# Fitting a minibinder to the helical face of an ancillary SecYEG translocon subunit

The ancillary SecYEG translocon subunit from Aeromonadales offers a helical surface where leucines and alanines lie among glutamates, arginines and other charged residues. The chemical problem is to cover the nonpolar patches without stripping water from a charge and leaving it unpaired. The binder here is a 72-residue helical protein.

Target sequence: MDINATEEQQLETLKRWWMEYGKSIILGAVIGLGGLFGWRYYQSHQIETRAAGADAFAQISEQLASKGPAAFDDTAAFVEQNQGNSYGELAALLLAAEAVKANKLDLAQQQLELALAGTKDAALSDTIRLRLARVMLAQNELAGAQSYIDAIEADAFGAQRSEIQGDVFMAEGNVDDARDAYRAARDAGGLTNNPGLQLKLDNLAVSAELSDEE

Starting binder: DLEYIIKELKKLQKKNPDQSKVVEKIIKTAEKNKDNPKKSKKYKSQIIKLITKNPDLDSSIQHYAEVGVEPF

None of these binders has been made or tested; structures and outcomes alike are computed. Each mutant is ranked against the working design, the best so far, which is initially the starting binder.

## The charged rim and the two termini

The first mutant carries K44D and F72W. Binder Lys44, in helix 3, lies against target Leu94 and forms a salt bridge with Glu98, close to Lys101. The binder's terminal Phe72 sits among target Ala96, Ala97, Val100, Leu112 and Arg131. This mutant is predicted to bind less strongly than the working design. Asp44 makes no lasting contact, while Trp72 keeps the old neighbours and adds target Val135. The lost salt bridge is the likelier cause, though neither mutation is tested alone.

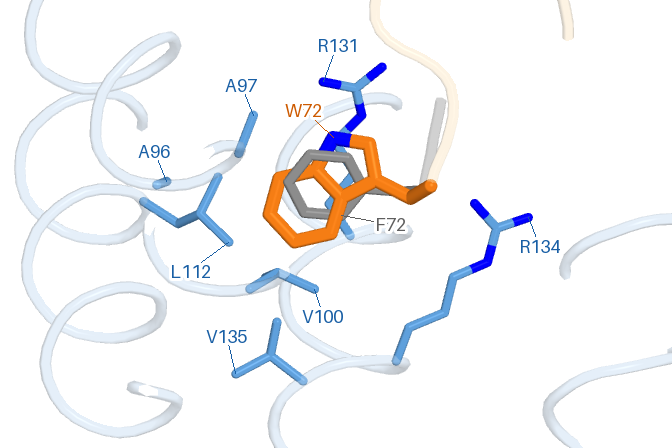
F72W, with the old side chain gray, the new one orange, and target residues including Val100, Leu112, Arg131 and Val135 blue. These views use one predicted model apiece and draw its polar contacts as dashes; some don't hold up in repeat predictions, and the text doesn't count them.

Binder Asp1 grazes target Gln160, while His63, in helix 4, hydrogen-bonds to target Glu89 and rests on Leu90 and Leu124. If we introduce D1W and H63W, we can expect far looser binding. Trp1 meets target Thr127, Trp63 loses the hydrogen bond and the Leu90 contact, and the binder shifts, giving up contacts from its Tyr4 and Ile48. The two large rings together may disturb its seating.

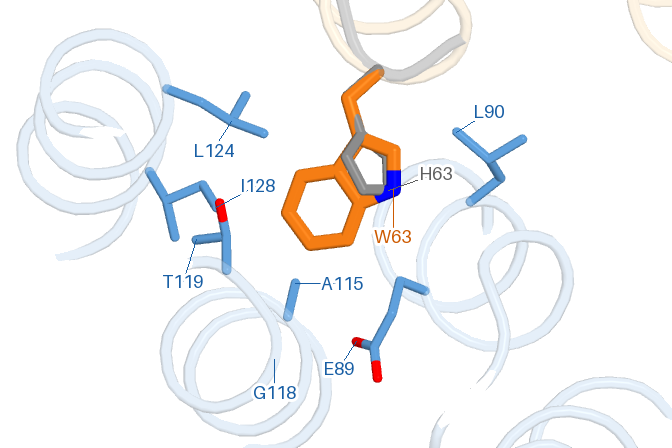
H63W near target Glu89, Leu90 and Leu124, with the old binder laid onto the new pose.

K44M removes the charge that pairs with target Glu98, and S59H replaces a helix 4 serine that brushes target Ser86. With this pair, predicted binding suffers badly. The binder cannot be placed reliably, so there are no new contacts to read, but loss of the salt bridge may again contribute.

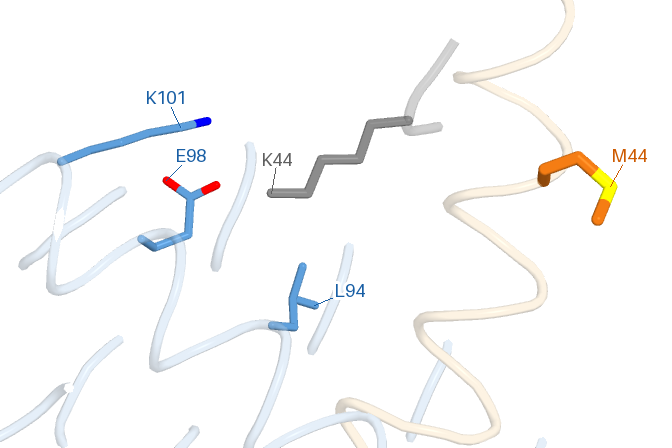
K44M laid onto the earlier pose, beside target Leu94, Glu98 and Lys101.

K34N and S59L alter two peripheral residues, which only skim target Asn193 and Ser86, respectively. By the model's reckoning, this mutant is a far weaker binder than the working design. It has no dependable docked position, and such light original contacts do not explain why.

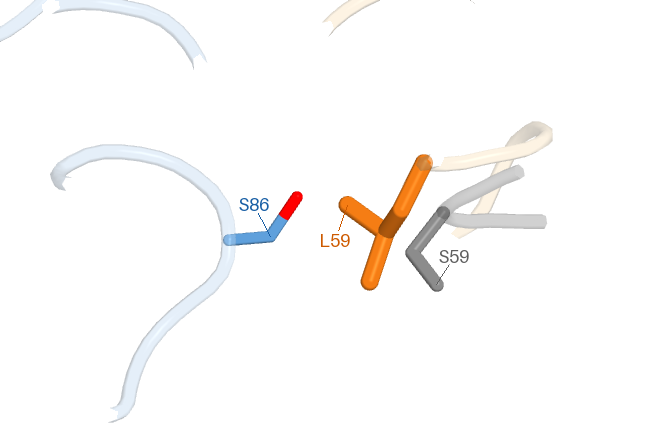
S59L beside target Ser86, with the mutant laid onto the earlier pose.

## The leucine patch and its flanks

Y4I and Y64I remove two aromatic rings. Binder Tyr4 covers target Ala123, Ala156 and Phe157. Binder Tyr64 lies over target Asp121, Ala123 and Leu124, hydrogen-bonding to Asp121 and the Leu124 backbone. The mutant is computed to bind far less strongly, and its placement is uncertain. Isoleucine has neither the reach nor the hydroxyl of tyrosine, so hydrophobicity alone may be insufficient at one or both sites.

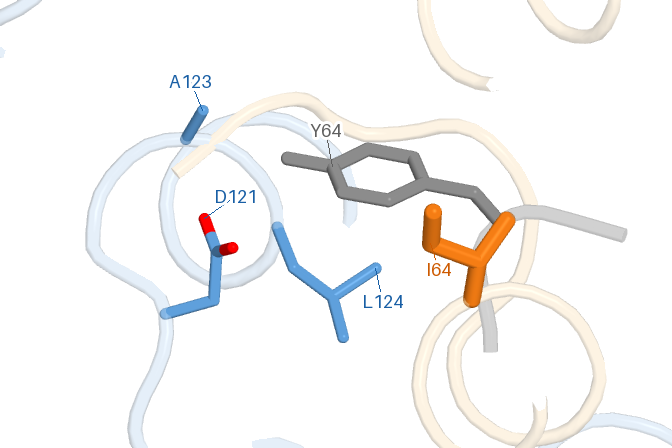
Y64I laid onto the earlier pose, with target Asp121, Ala123 and Leu124.

Next, H63W and F72W come together, replacing the histidine bonded to target Glu89 and the phenylalanine beside target Val100. With both in place, we expect about steady binding, and the working design stays. Trp63 loses the hydrogen bond but reaches target Leu93, Ala115, Thr119 and Ile128, while Trp72 again adds Val135. Extra burial plausibly offsets the lost bond. Since the tryptophans are tolerated together, suspicion for the earlier losses leans toward their partners, K44D and D1W.

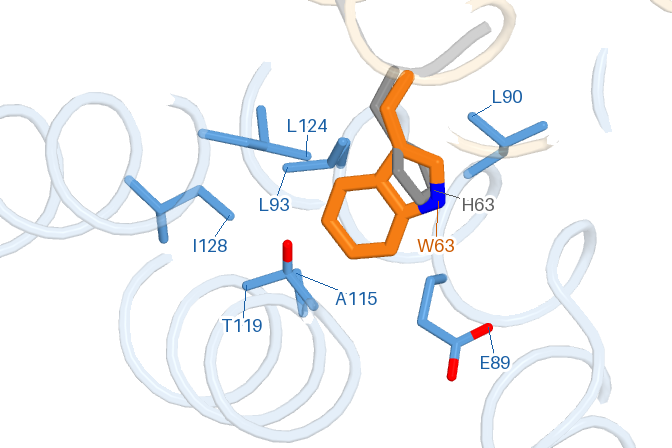
H63W among target Glu89, Leu90, Leu93, Ala115, Thr119, Leu124 and Ile128.

D1E lengthens the acid near target Gln160, and Q62I replaces a glutamine that hydrogen-bonds to target Ser86 and leans on Leu90. Here modelled binding suffers greatly. Glu1 only grazes target Thr127 and Gln160, Ile62 scarcely reaches Leu90, and binder Val67 loses target Leu124. Binder Thr52 gains target Ala54, but that probably cannot replace the lost bond and packing.

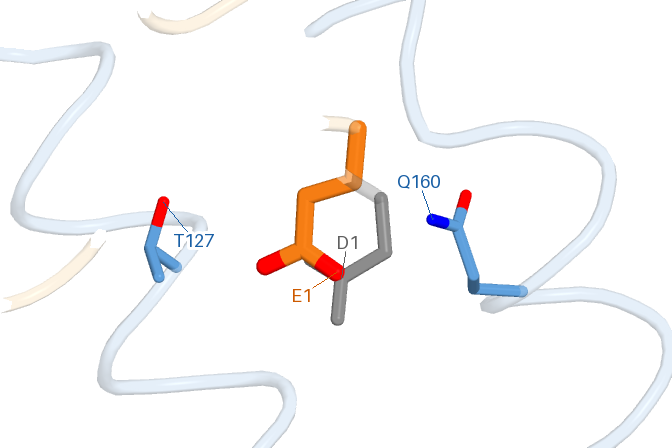
D1E with target Thr127 and Gln160.

P55F changes a loop proline lightly touching target Ala54 and Tyr87. E66K reverses the charge of a glutamate that lies on target Leu90 and Leu94 and bonds to the latter's backbone. The model makes this a far weaker binder, with no settled pose. The loop may need proline's rigidity, or the leucines may be poor neighbours for a positive charge.

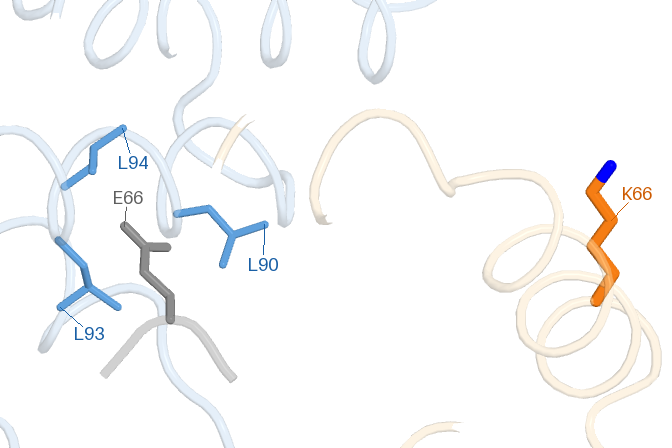
E66K laid onto the earlier pose, over target Leu90, Leu93 and Leu94.

Y4W enlarges the ring against target Ala156 and Phe157, while Q62Y puts a ring where glutamine bonds to target Ser86. This mutant is predicted to bind far less strongly than the working design. No convincing complex emerges; crowding at either site is one possible reason.

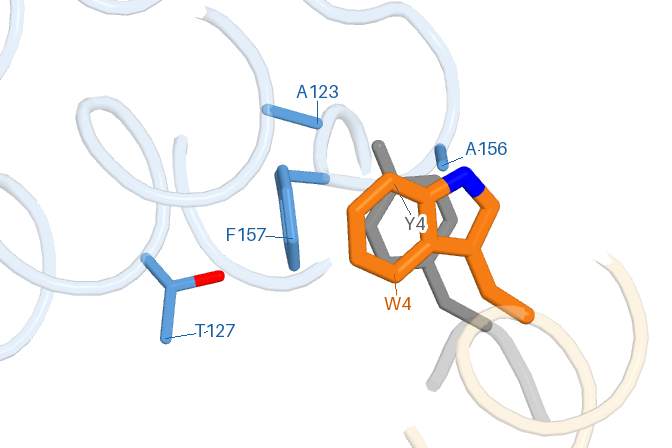
Y4W with target Ala123, Thr127, Ala156 and Phe157.

Binder Tyr64 bonds to target Asp121, and Phe72 occupies the pocket by target Val100 and Leu112. If we introduce Y64V and F72E, the prediction is much looser binding, without a reliable pose. Valine cannot supply tyrosine's hydrogen bonds, and glutamate is probably costly to bury in that pocket, even with target Arg131 nearby.

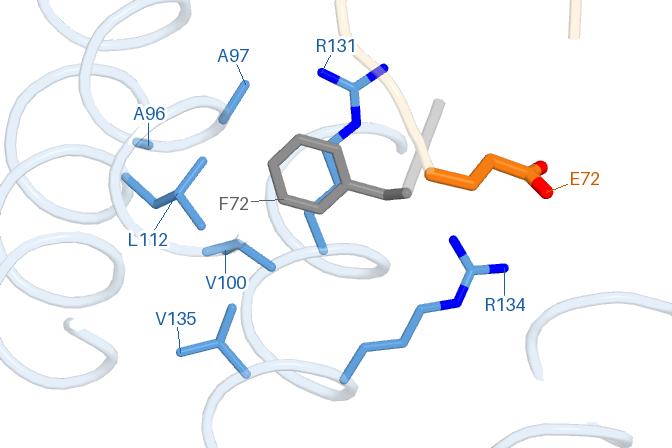
F72E among target residues including Ala96, Val100, Leu112 and Arg131.

## Helix 3 and the loops around helix 4

S45K changes a serine with no lasting target contact. E70D shortens a glutamate that rests on target Ala97, bonds through its backbone to Arg131, and sits near the like charge of Glu98. With these two, predicted binding improves, and both are carried into the working design. Asp70 keeps the packing and backbone bond without the close approach to Glu98, while Lys45 has no steady partner. Binder Ile48 and Ile51 gain target Leu94 and Leu90, respectively, though Glu66 loses its bond to the target backbone. Reduced repulsion is a reasonable explanation, but lysine's greater helix propensity could also help.

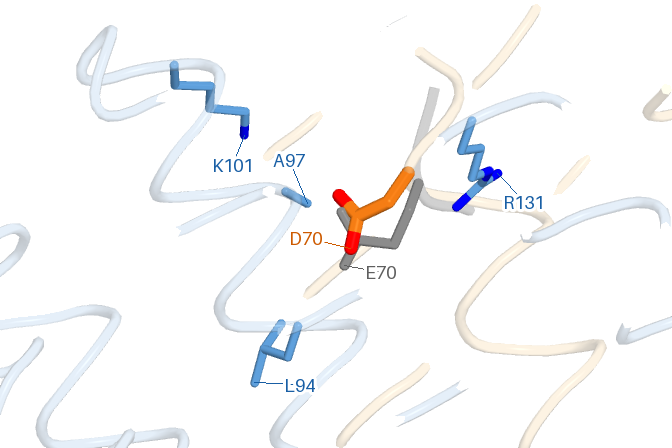
E70D with target Leu94, Ala97, Lys101 and Arg131.

D1L replaces an aspartate now skimming target Arg134 and Gln160, and I48K replaces an isoleucine against target Phe57 and Leu94. By the model's reckoning, this is a far weaker binder than the new working design. Leu1 reaches target Phe157, but Lys48 meets only Ser61. Binder Lys44 loses its salt bridge and its Leu94 contact, and Glu66 loses target Leu93. A charge in this nonpolar seam may unseat helix 3.

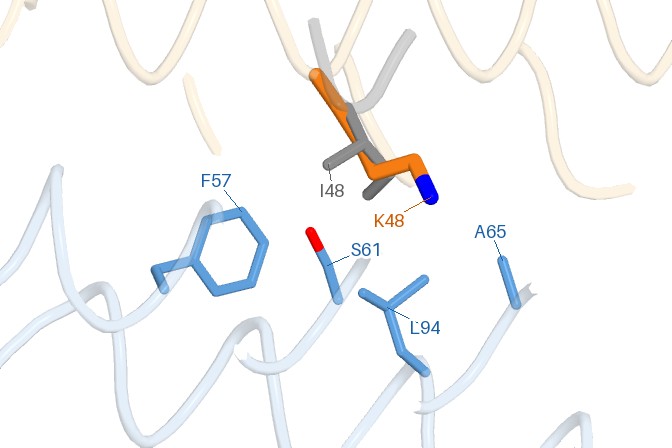
I48K with target Phe57, Ser61, Ala65 and Leu94.

P55K and Q62F change the proline that brushes target Arg50, Ala51, Ala54 and Tyr87, and the glutamine on target Leu90. The mutant is computed to bind far less strongly and cannot be docked with confidence. A looser loop or an oversized ring at position 62 could be responsible.

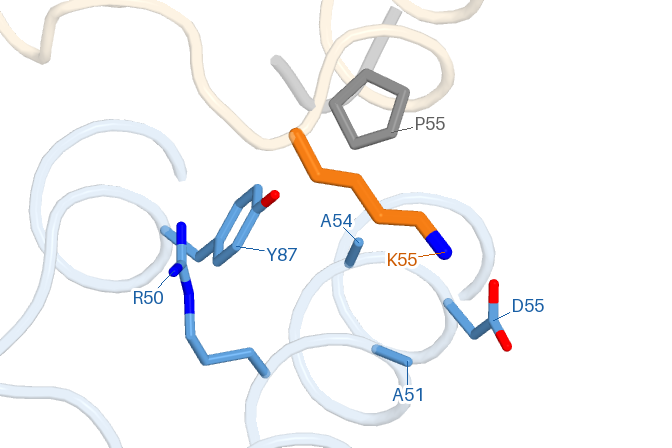
P55K near target Arg50, Ala51, Ala54, Asp55 and Tyr87.

P55E gives that same proline's position an acid, and Y64R replaces the tyrosine bonded to target Asp121 and Leu124. If we introduce both, we can expect far looser binding, and the pose is unresolved. Pairing with target Arg50 and Asp121 looks attractive on paper, but complementary charge apparently cannot make up for the shapes lost.

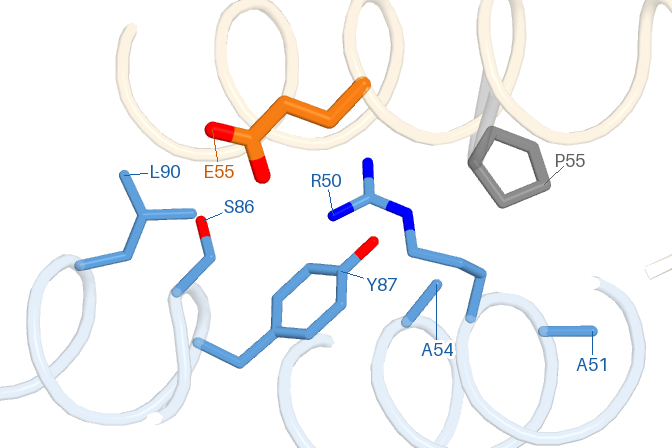
P55E laid onto the earlier pose, near target residues including Arg50, Ala54 and Tyr87.

D1E, near target Arg134 and Gln160, now accompanies D70F, which replaces the aspartate on target Ala97. Predicted binding suffers severely, leaving no trustworthy pose. Phenylalanine may be too large here, although D1E also appears in an earlier heavy loss and cannot be cleared.

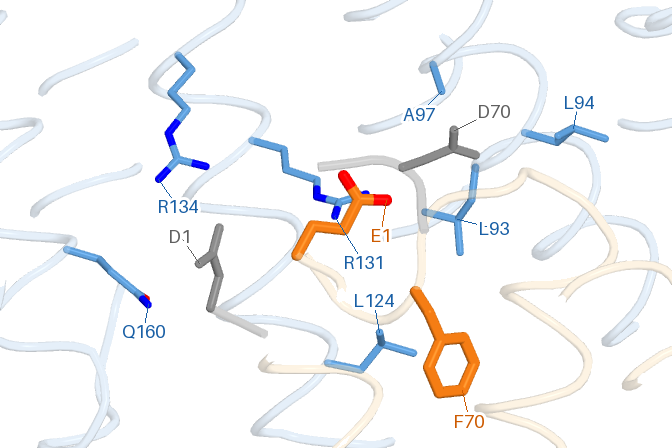
D70F and D1E laid onto the earlier pose, with target residues including Ala97, Arg131, Arg134 and Gln160.

E66R replaces the glutamate lying across target Leu90, Leu93 and Leu94, and D70E restores the longer acid over target Ala97. The model rates this a far weaker binder and finds no firm placement. As with lysine, a positive charge at position 66 may suit the leucines poorly, and Glu70 may renew the repulsion from target Glu98.

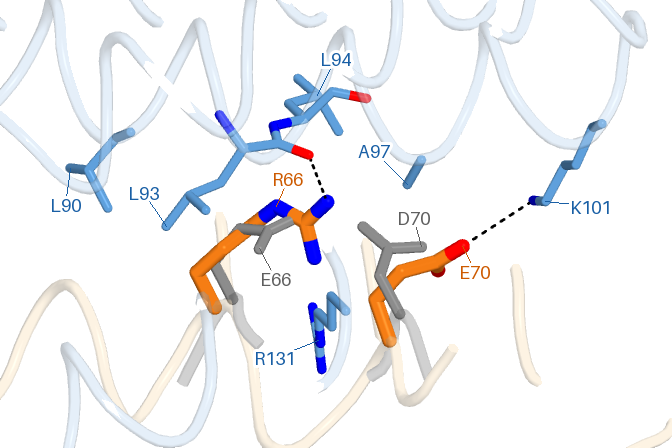
E66R and D70E with target Leu90, Leu93, Leu94, Ala97, Lys101 and Arg131.

E66I and D70V change the same two acids, one on the target's three leucines and the other on its Ala97. This mutant is predicted to bind more strongly than the working design, and it takes over. Ile66 covers the same leucines, and Val70 retains Ala97 and the backbone bond to target Arg131, while binder Lys44 slips off Leu94. With the partners so little changed, the gain probably comes from covering nonpolar surface without paying to dehydrate carboxylates. The two contributions cannot be separated.

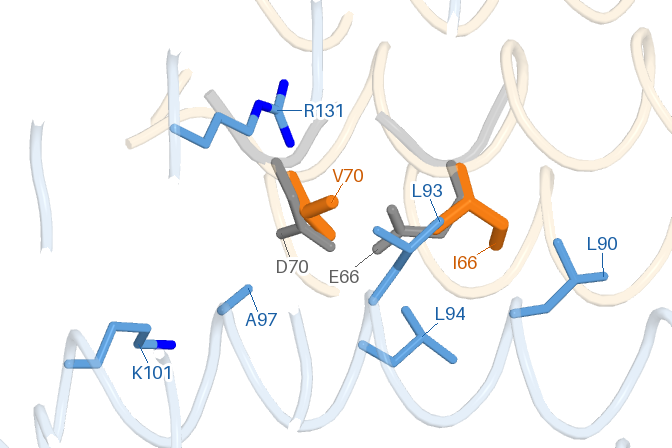
D70V and E66I with target Leu90, Leu93, Leu94, Ala97, Lys101 and Arg131.

## The interface as a whole

The best design of the series carries S45K, E66I and E70V relative to the start, and its predicted binding is far better.

Final binder: DLEYIIKELKKLQKKNPDQSKVVEKIIKTAEKNKDNPKKSKKYKKQIIKLITKNPDLDSSIQHYAIVGVVPF

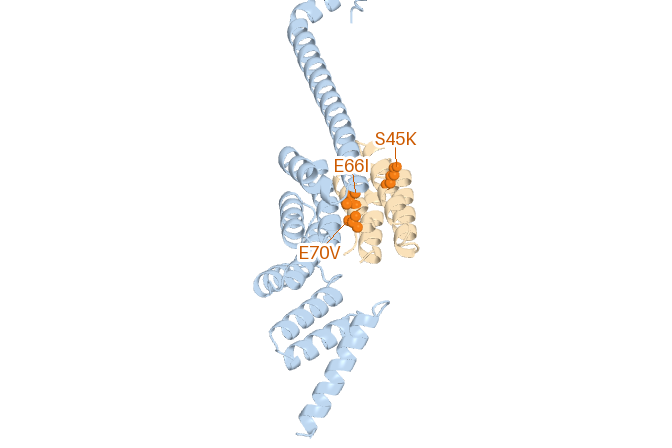
The whole final complex, with the target pale blue, the binder pale orange, and side chains that differ from the start as orange spheres.

The predictions favor compact nonpolar side chains at the centre: binder Ile48, Ile51, Ile66 and Val67 on the target's leucines, and Val70 on its Ala97. The backbones of Val67 and Val70 hydrogen-bond to target Arg131, a job that needs no polar side chain. Aromatic rings cover the flanks, with binder Tyr4 on target Phe157 and Phe72 in the pocket by target Val100 and Leu112.

Around that centre, the favored designs keep specific polar pairs: binder Lys44 with target Glu98, Gln62 with Ser86, His63 with Glu89, and Tyr64 with Asp121. Tryptophans at 63 and 72 are tolerated together, without gain. Binder Asp1, which ends up paired with target Arg131, is best left alone, as are Pro55 and Ser59. Because every mutant carries two mutations, the warnings are provisional, but the predictions argue against positive charge at 48 or 66, an acid at 44 or 72, large rings at 62 or 70, and replacing Tyr4 or Tyr64.